# Mutating a minibinder against a bacterial ABM domain-containing protein

Target sequence: MLIIEGWLHFAPGEIDKFAEAARIMVEATHQEEGCLHYSFARDMANPDILRIAERWTDDAALDAHLTSPHMAAFGAGLAQVERIGADIRLYNGDEVRRIM

Starting binder sequence: SLEEELERIVKVLEEVVEEGTEEELEIFGGAAARRFARIEKKNPGSPEVKRVLKKHKKALKRFEKEYEKVLEKKAQ

Predicted complex (target, then binder):
Amino acid sequence: MLIIEGWLHFAPGEIDKFAEAARIMVEATHQEEGCLHYSFARDMANPDILRIAERWTDDAALDAHLTSPHMAAFGAGLAQVERIGADIRLYNGDEVRRIM
Amino acid sequence: SLEEELERIVKVLEEVVEEGTEEELEIFGGAAARRFARIEKKNPGSPEVKRVLKKHKKALKRFEKEYEKVLEKKAQ
Repeated sequence: MLIIEGWLHFAPGEIDKFAEAARIMVEATHQEEGCLHYSFARDMANPDILRIAERWTDDAALDAHLTSPHMAAFGAGLAQVERIGADIRLYNGDEVRRIM
Repeated sequence: SLEEELERIVKVLEEVVEEGTEEELEIFGGAAARRFARIEKKNPGSPEVKRVLKKHKKALKRFEKEYEKVLEKKAQ
């Protein structure tokens, strides 16, 4: 299983300009084969940070996602807002156990 | 079709070379290249694969050059 986690840090006030594009991306991504989880969330400690959490069945599913039309549209939307940082990491692993 | 899927992949490769940052070339170019390679491996001798390779020979060579530069730079 592939796991992505991280964040996008937007310039002050820019994150709200991106909200619709982010929602559309999440909705489209949930329809993809091999998408086990996909979410964007605003960081409660910093309102200009968008948190990212994803789970994918395998490399082929993730590569299809990264080259999808909705990823291209998302990238175009992201280019319209000012970002000041990002840190997104890919892991390979499996669930040990469900805690809750 | 197989040829239509490969054409969409080549479009991603061309766009990331023309308009992408080095980071975008690595991430999206890498993903597109791996997709192309999987299709080639699953379809040995396919005339559709051969047609796309011949039609886009220049674009694919350009991508390979730019992608190698990015990977070499990152390894330093």

The structures here are computed, and every effect on binding is a prediction drawn from them, not a measurement.

## Step 1: F28L+R38L

In our computational screen, F28L+R38L is predicted to weaken binding greatly. Both positions lie in the binder's second helix. In the template, our best design so far, F28 rests against target L66 and M71, while R38 touches target A60 and forms a salt bridge with D63. The smaller L28 only grazes the target, and uncharged L38 cannot keep the bridge. The starting binder remains the template.

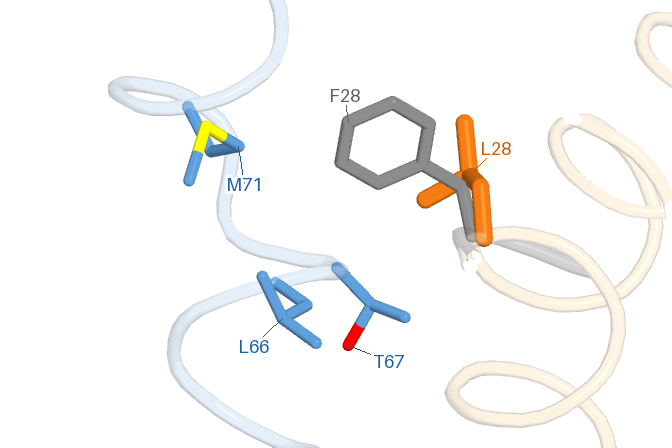
F28L beside target L66, M71 and T67, with the old side chain gray, the new one orange and target residues blue. These views use one predicted model apiece and draw its polar contacts as dashes; the description keeps to bonds found in a majority of the models.

## Step 2: F28L+A32Q+R38L

The binder with F28L+A32Q+R38L should bind far less avidly than the template. The added mutation enlarges A32, a second-helix residue that just brushes target T67. The complex can no longer be modeled reliably, and glutamine shows no sign of rescuing the leucine pair.

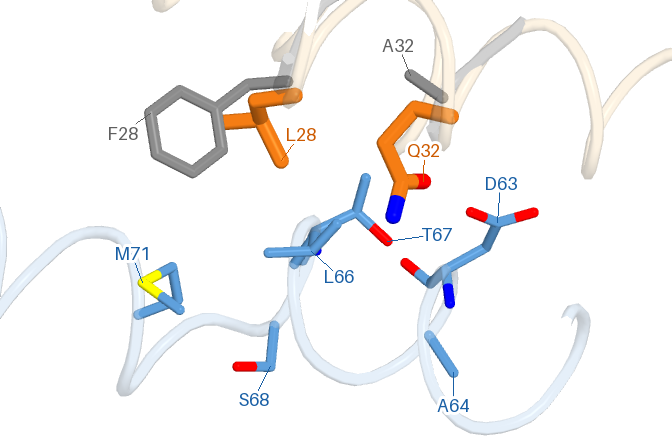
A32Q and F28L, overlaid on the template's pose, near target L66, T67 and M71.

## Step 3: R34K+R35K+R38A

With R34K+R35K+R38A in place, predicted binding is much weaker. In the template, second-helix R34 joins R38 in pairing with target D63, and R35 hydrogen-bonds to target T67. Lysine keeps the charge but lacks arginine's flat, hydrogen-bond-rich guanidinium group, while alanine offers neither. The variant finds no dependable binding position.

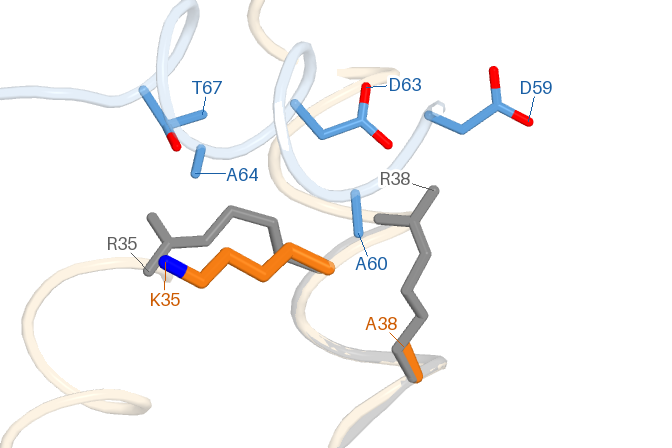
R35K and R38A, overlaid on the template's pose, near target A60, D63 and T67.

## Step 4: R34K+R38G

With R34K+R38G, affinity will probably fall sharply. Binder R35 is spared, but both arginines that bridge to target D63 are replaced, and the binder's placement is again uncertain. Glycine removes the side chain altogether and may also loosen the helix.

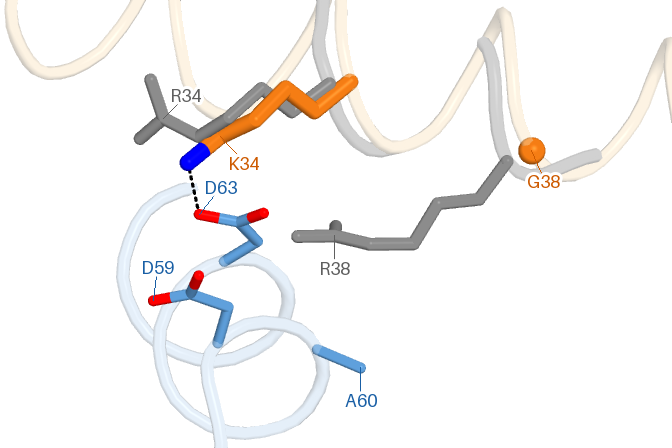
R34K and R38G with target D59, A60 and D63.

## Step 5: A31V+A32N+R38W

Our screen predicts a large loss of binding for A31V+A32N+R38W. Binder A31, in the second helix, sits against target D63 and L66, where a branched valine may not fit. Asparagine is a poorer helix former than alanine, and tryptophan cannot form R38's salt bridge. With no trustworthy model of the complex, we cannot separate these explanations.

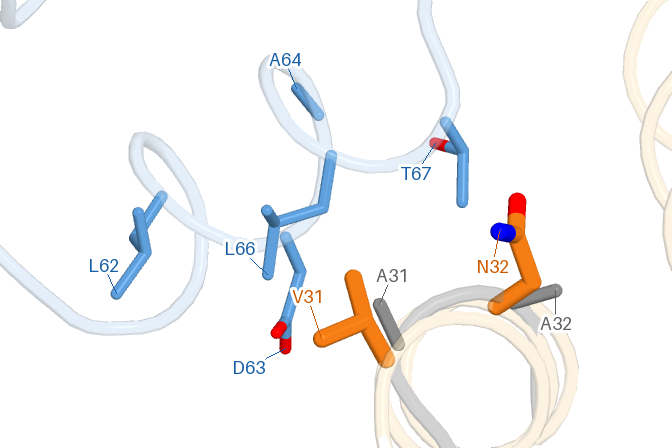
A31V and A32N, overlaid on the template's pose, near target D63, L66 and T67.

## Step 6: R35L+R38E

The R35L+R38E binder should hold the target far less tightly than the template. Its bound arrangement is unresolved, but the chemistry suggests reasons. Leucine cannot supply R35's hydrogen bond to target T67, and glutamate puts a negative charge where R38 paired with the negative target D63.

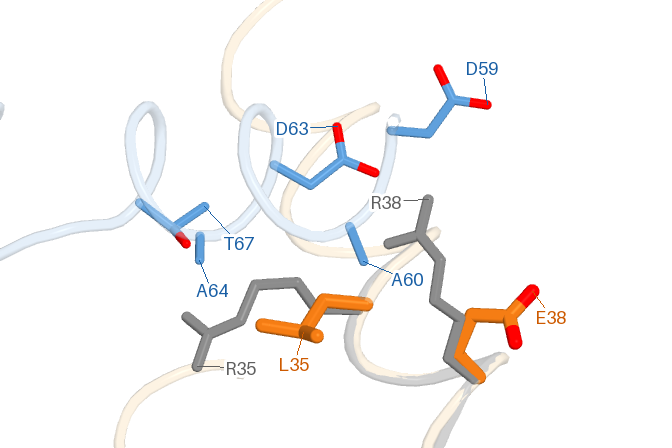
R35L and R38E, overlaid on the template's pose, near target D59, D63 and T67.

## Step 7: A31S+R34Y+R35W

With A31S+R34Y+R35W, modeled binding is much weaker, and no convincing complex emerges. Serine brings a polar group to the binder position facing target L66. The bulky, neutral aromatics replace arginines that engaged target D63 and T67. Binder R38 is retained, so keeping it evidently is not enough.

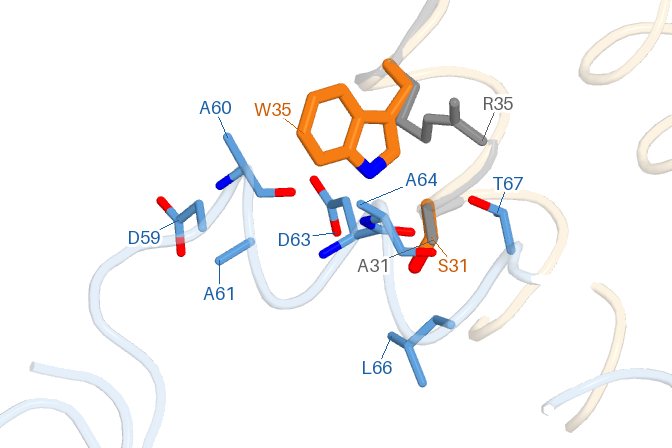
R35W and A31S, overlaid on the template's pose, near target D63, L66 and T67.

## Step 8: I27A+A31R

Given I27A+A31R, affinity will probably drop steeply. Both second-helix residues touch target L66 in the template. Alanine removes much of I27's nonpolar surface, and arginine may be too large for A31's place, despite the nearby target D63. The variant's orientation is too uncertain to confirm either idea.

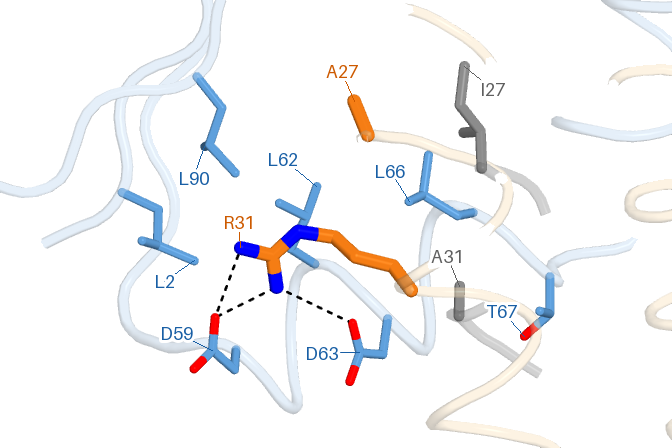
A31R and I27A with target L62, D63 and L66.

## Step 9: R8Y+E24D

R8Y+E24D is predicted to strengthen binding. Binder R8, in the first helix, has no lasting contact with the target. Y8 lies against target P69 and hydrogen-bonds to the backbone of T67; aromatic rings often pair well with proline. Position 24, in the second helix, makes no stable contact as either residue, so tyrosine is the likelier cause, though it is not tested alone.

The gain comes even though binder V12, I27 and R35 loosen their packing against target T67, L66 and D63, respectively. Both mutations enter the template.

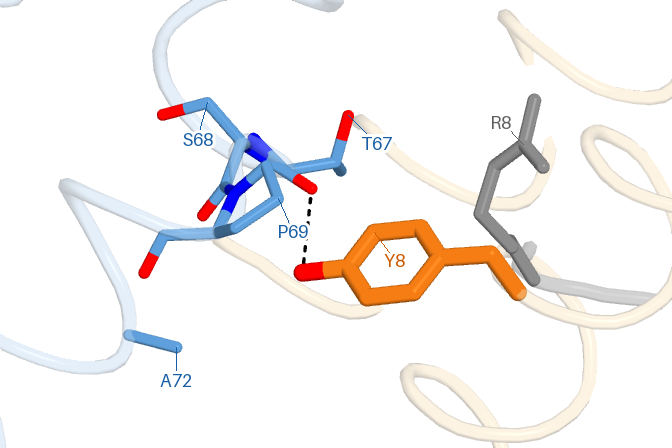
R8Y with target T67, S68, P69 and A72.

## Step 10: Y8I+R34N+R35N

The binder carrying Y8I+R34N+R35N should bind far less avidly than the new template. I8 only skims target T67, losing tyrosine's hydrogen bond and P69 contact, and N34 gives up the salt bridge to target D63. N35 keeps a hydrogen bond to T67 and adds one to D63's backbone, and binder V12 regains T67, but these gains apparently do not compensate.

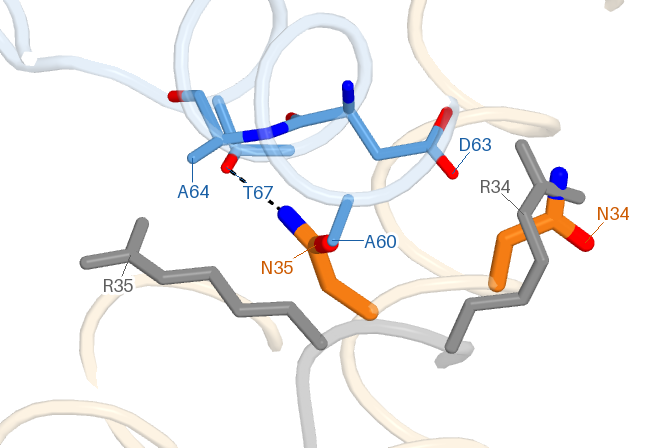
R35N and R34N with target A60, D63, A64 and T67.

## Step 11: Y8M+R34H

With Y8M+R34H in place, computed binding is far weaker than the template's. Flexible M8 finds no consistent partner where tyrosine held target T67 and P69. Histidine, shorter than arginine and mostly neutral, scarcely reaches target D63. Either loss could account for the result.

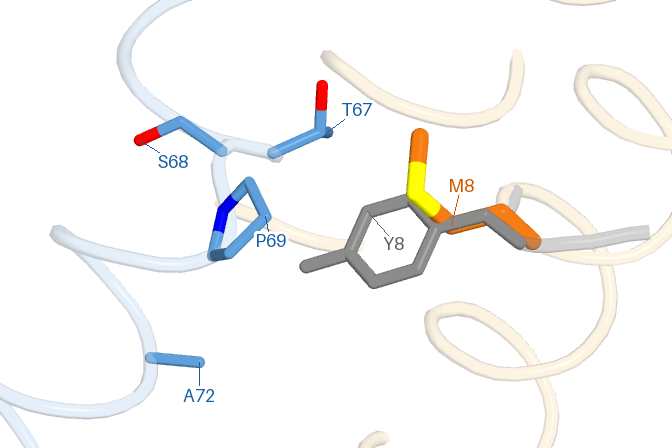
Y8M with target T67, S68, P69 and A72.

## Step 12: V12W+R38M

With V12W+R38M, affinity will probably decrease greatly. First-helix V12 only brushes target T67, whereas W12 spreads across target L66, T67, S68 and A72. M38 still touches target A60 but loses the template's D59 contact and D63 salt bridge. The wider nonpolar contact may fail to repay that loss, or tryptophan may itself fit poorly.

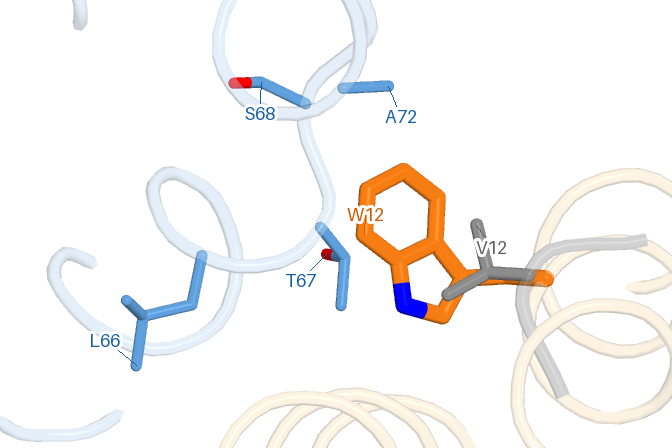
V12W with target L66, T67, S68 and A72.

## Step 13: R34S+R35K+R38F

In our screen, R34S+R35K+R38F is predicted to weaken binding severely, leaving no credible bound structure. Neither serine nor phenylalanine can form a salt bridge with target D63, and lysine may not reproduce R35's hydrogen bond to target T67.

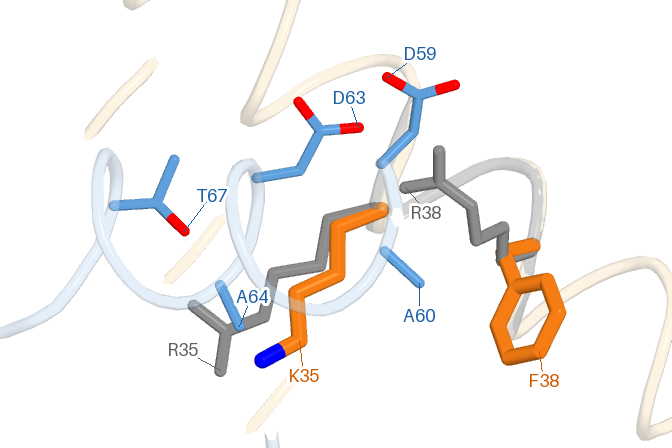
R35K and R38F, overlaid on the template's pose, near target A60, D63 and T67.

## Step 14: Y8T+F28W+R38K

The Y8T+F28W+R38K binder should bind much less avidly than the template. Threonine lacks the ring that meets target P69, tryptophan may crowd target L66 and M71, and lysine changes the geometry of the charge facing target D63. The docking is unreliable, so these mild-looking replacements cannot be judged individually.

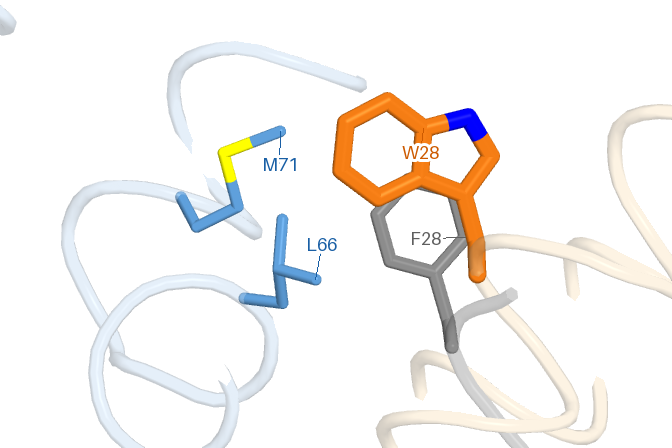
F28W with target L66 and M71.

## Step 15: Y8F+R35Q

With Y8F+R35Q, predicted binding is weaker, though the drop is smaller than in the earlier losses. F8 lies against target T67, S68, P69 and A72 but lacks the hydroxyl for tyrosine's backbone hydrogen bond. Q35 touches target D63 and A64 yet loses the hydrogen bond to T67. Keeping a ring at binder position 8, along with R34 and R38, may limit the damage.

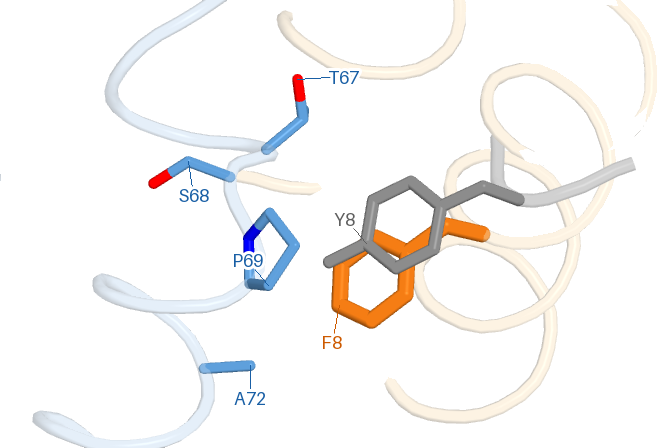
Y8F with target T67, S68, P69 and A72.

## Step 16: V12K+F28A

Given V12K+F28A, affinity will probably fall a long way. Alanine removes the ring covering target L66 and M71, while lysine places a charge at the binder position beside target T67. The binder has no well-defined placement despite retaining its interface arginines, which suggests that nonpolar contact matters too.

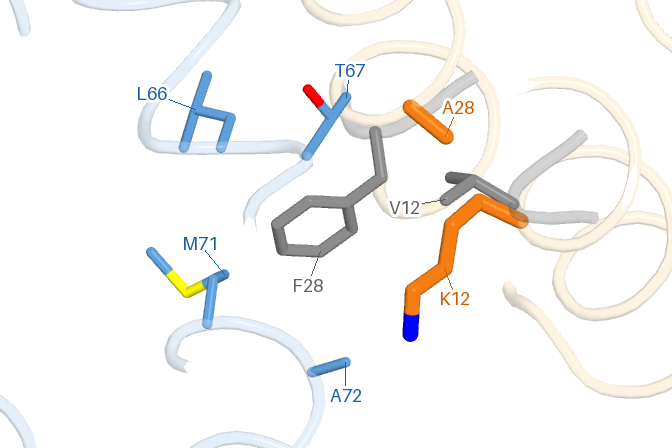
F28A and V12K, overlaid on the template's pose, near target L66, T67 and M71.

## Step 17: R35Y+R38E

R35Y+R38E is predicted to weaken binding greatly, and the complex is again poorly defined. As in step 6, binder E38 would be expected to repel target D63 and perhaps D59. Tyrosine can donate a hydrogen bond, but nothing shows it taking over R35's bond to target T67.

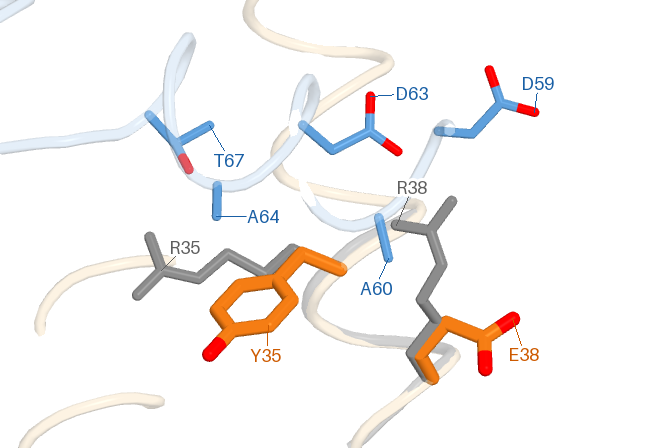
R35Y and R38E, overlaid on the template's pose, near target D59, D63 and T67.

## Step 18: K11G+V12I+L25I

The binder with K11G+V12I+L25I should bind more avidly than the template. Slightly larger than valine, I12 settles against target T67, and binder I27 regains its contact with target L66. Positions 11 and 25, in the first and second helices, have no persistent target contact before or after, so contacts do not explain any part they play. Better filling at position 12 is a plausible but unisolated cause. All three mutations are kept.

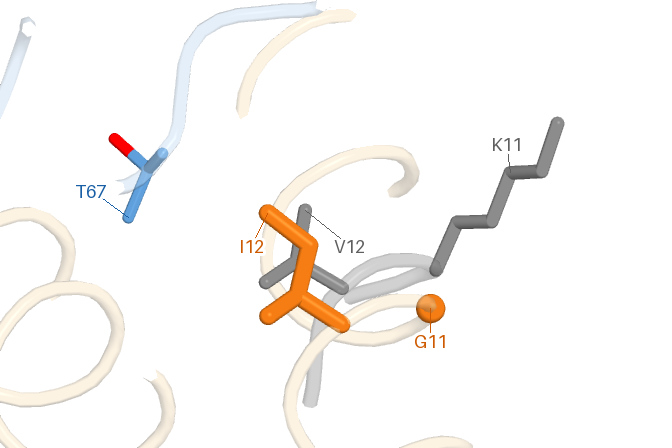
V12I and K11G with target T67.

## The final design

The best design overall carries R8Y+K11G+V12I+E24D+L25I. It is predicted to bind much more strongly than the starting binder, and its interface is modeled with confidence.

Final sequence: SLEEELEYIVGILEEVVEEGTEEDIEIFGGAAARRFARIEKKNPGSPEVKRVLKKHKKALKRFEKEYEKVLEKKAQ

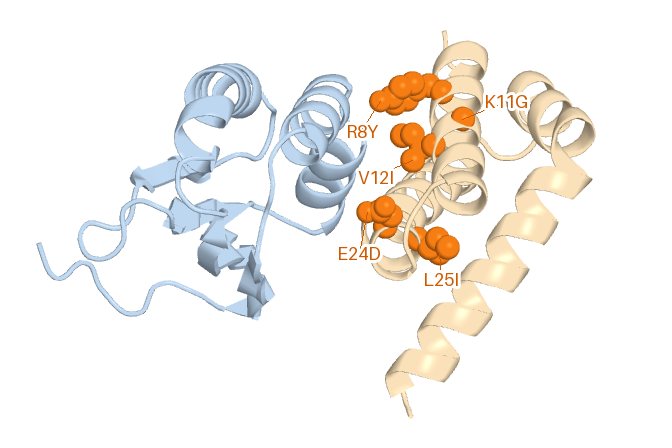
The final complex, with the target pale blue, the binder pale orange and side chains that differ from the start as orange spheres.

## What this target wants from a binder

The predictions favor a binder that covers the largely helical target stretch from A60 to M71, combining charged and nonpolar contacts. On the second helix, they favor R34 and R38 for salt bridges to target D63, and R35 for a hydrogen bond to T67. Beside these, nonpolar I27, aromatic F28 and small A31 meet target L66, with F28 also reaching M71.

On the first helix, they favor tyrosine at position 8, whose ring meets target P69 while its hydroxyl can bond to the T67 backbone. A medium-sized nonpolar residue, isoleucine, suits position 12 against T67.

The predictions argue against replacing the interface arginines, even with lysine, and against negative charge facing target D63. They also disfavor resizing F28, enlarging A31 or giving up Y8. Because every step combines mutations, these preferences are inferred from recurring patterns, and none is established for one residue alone.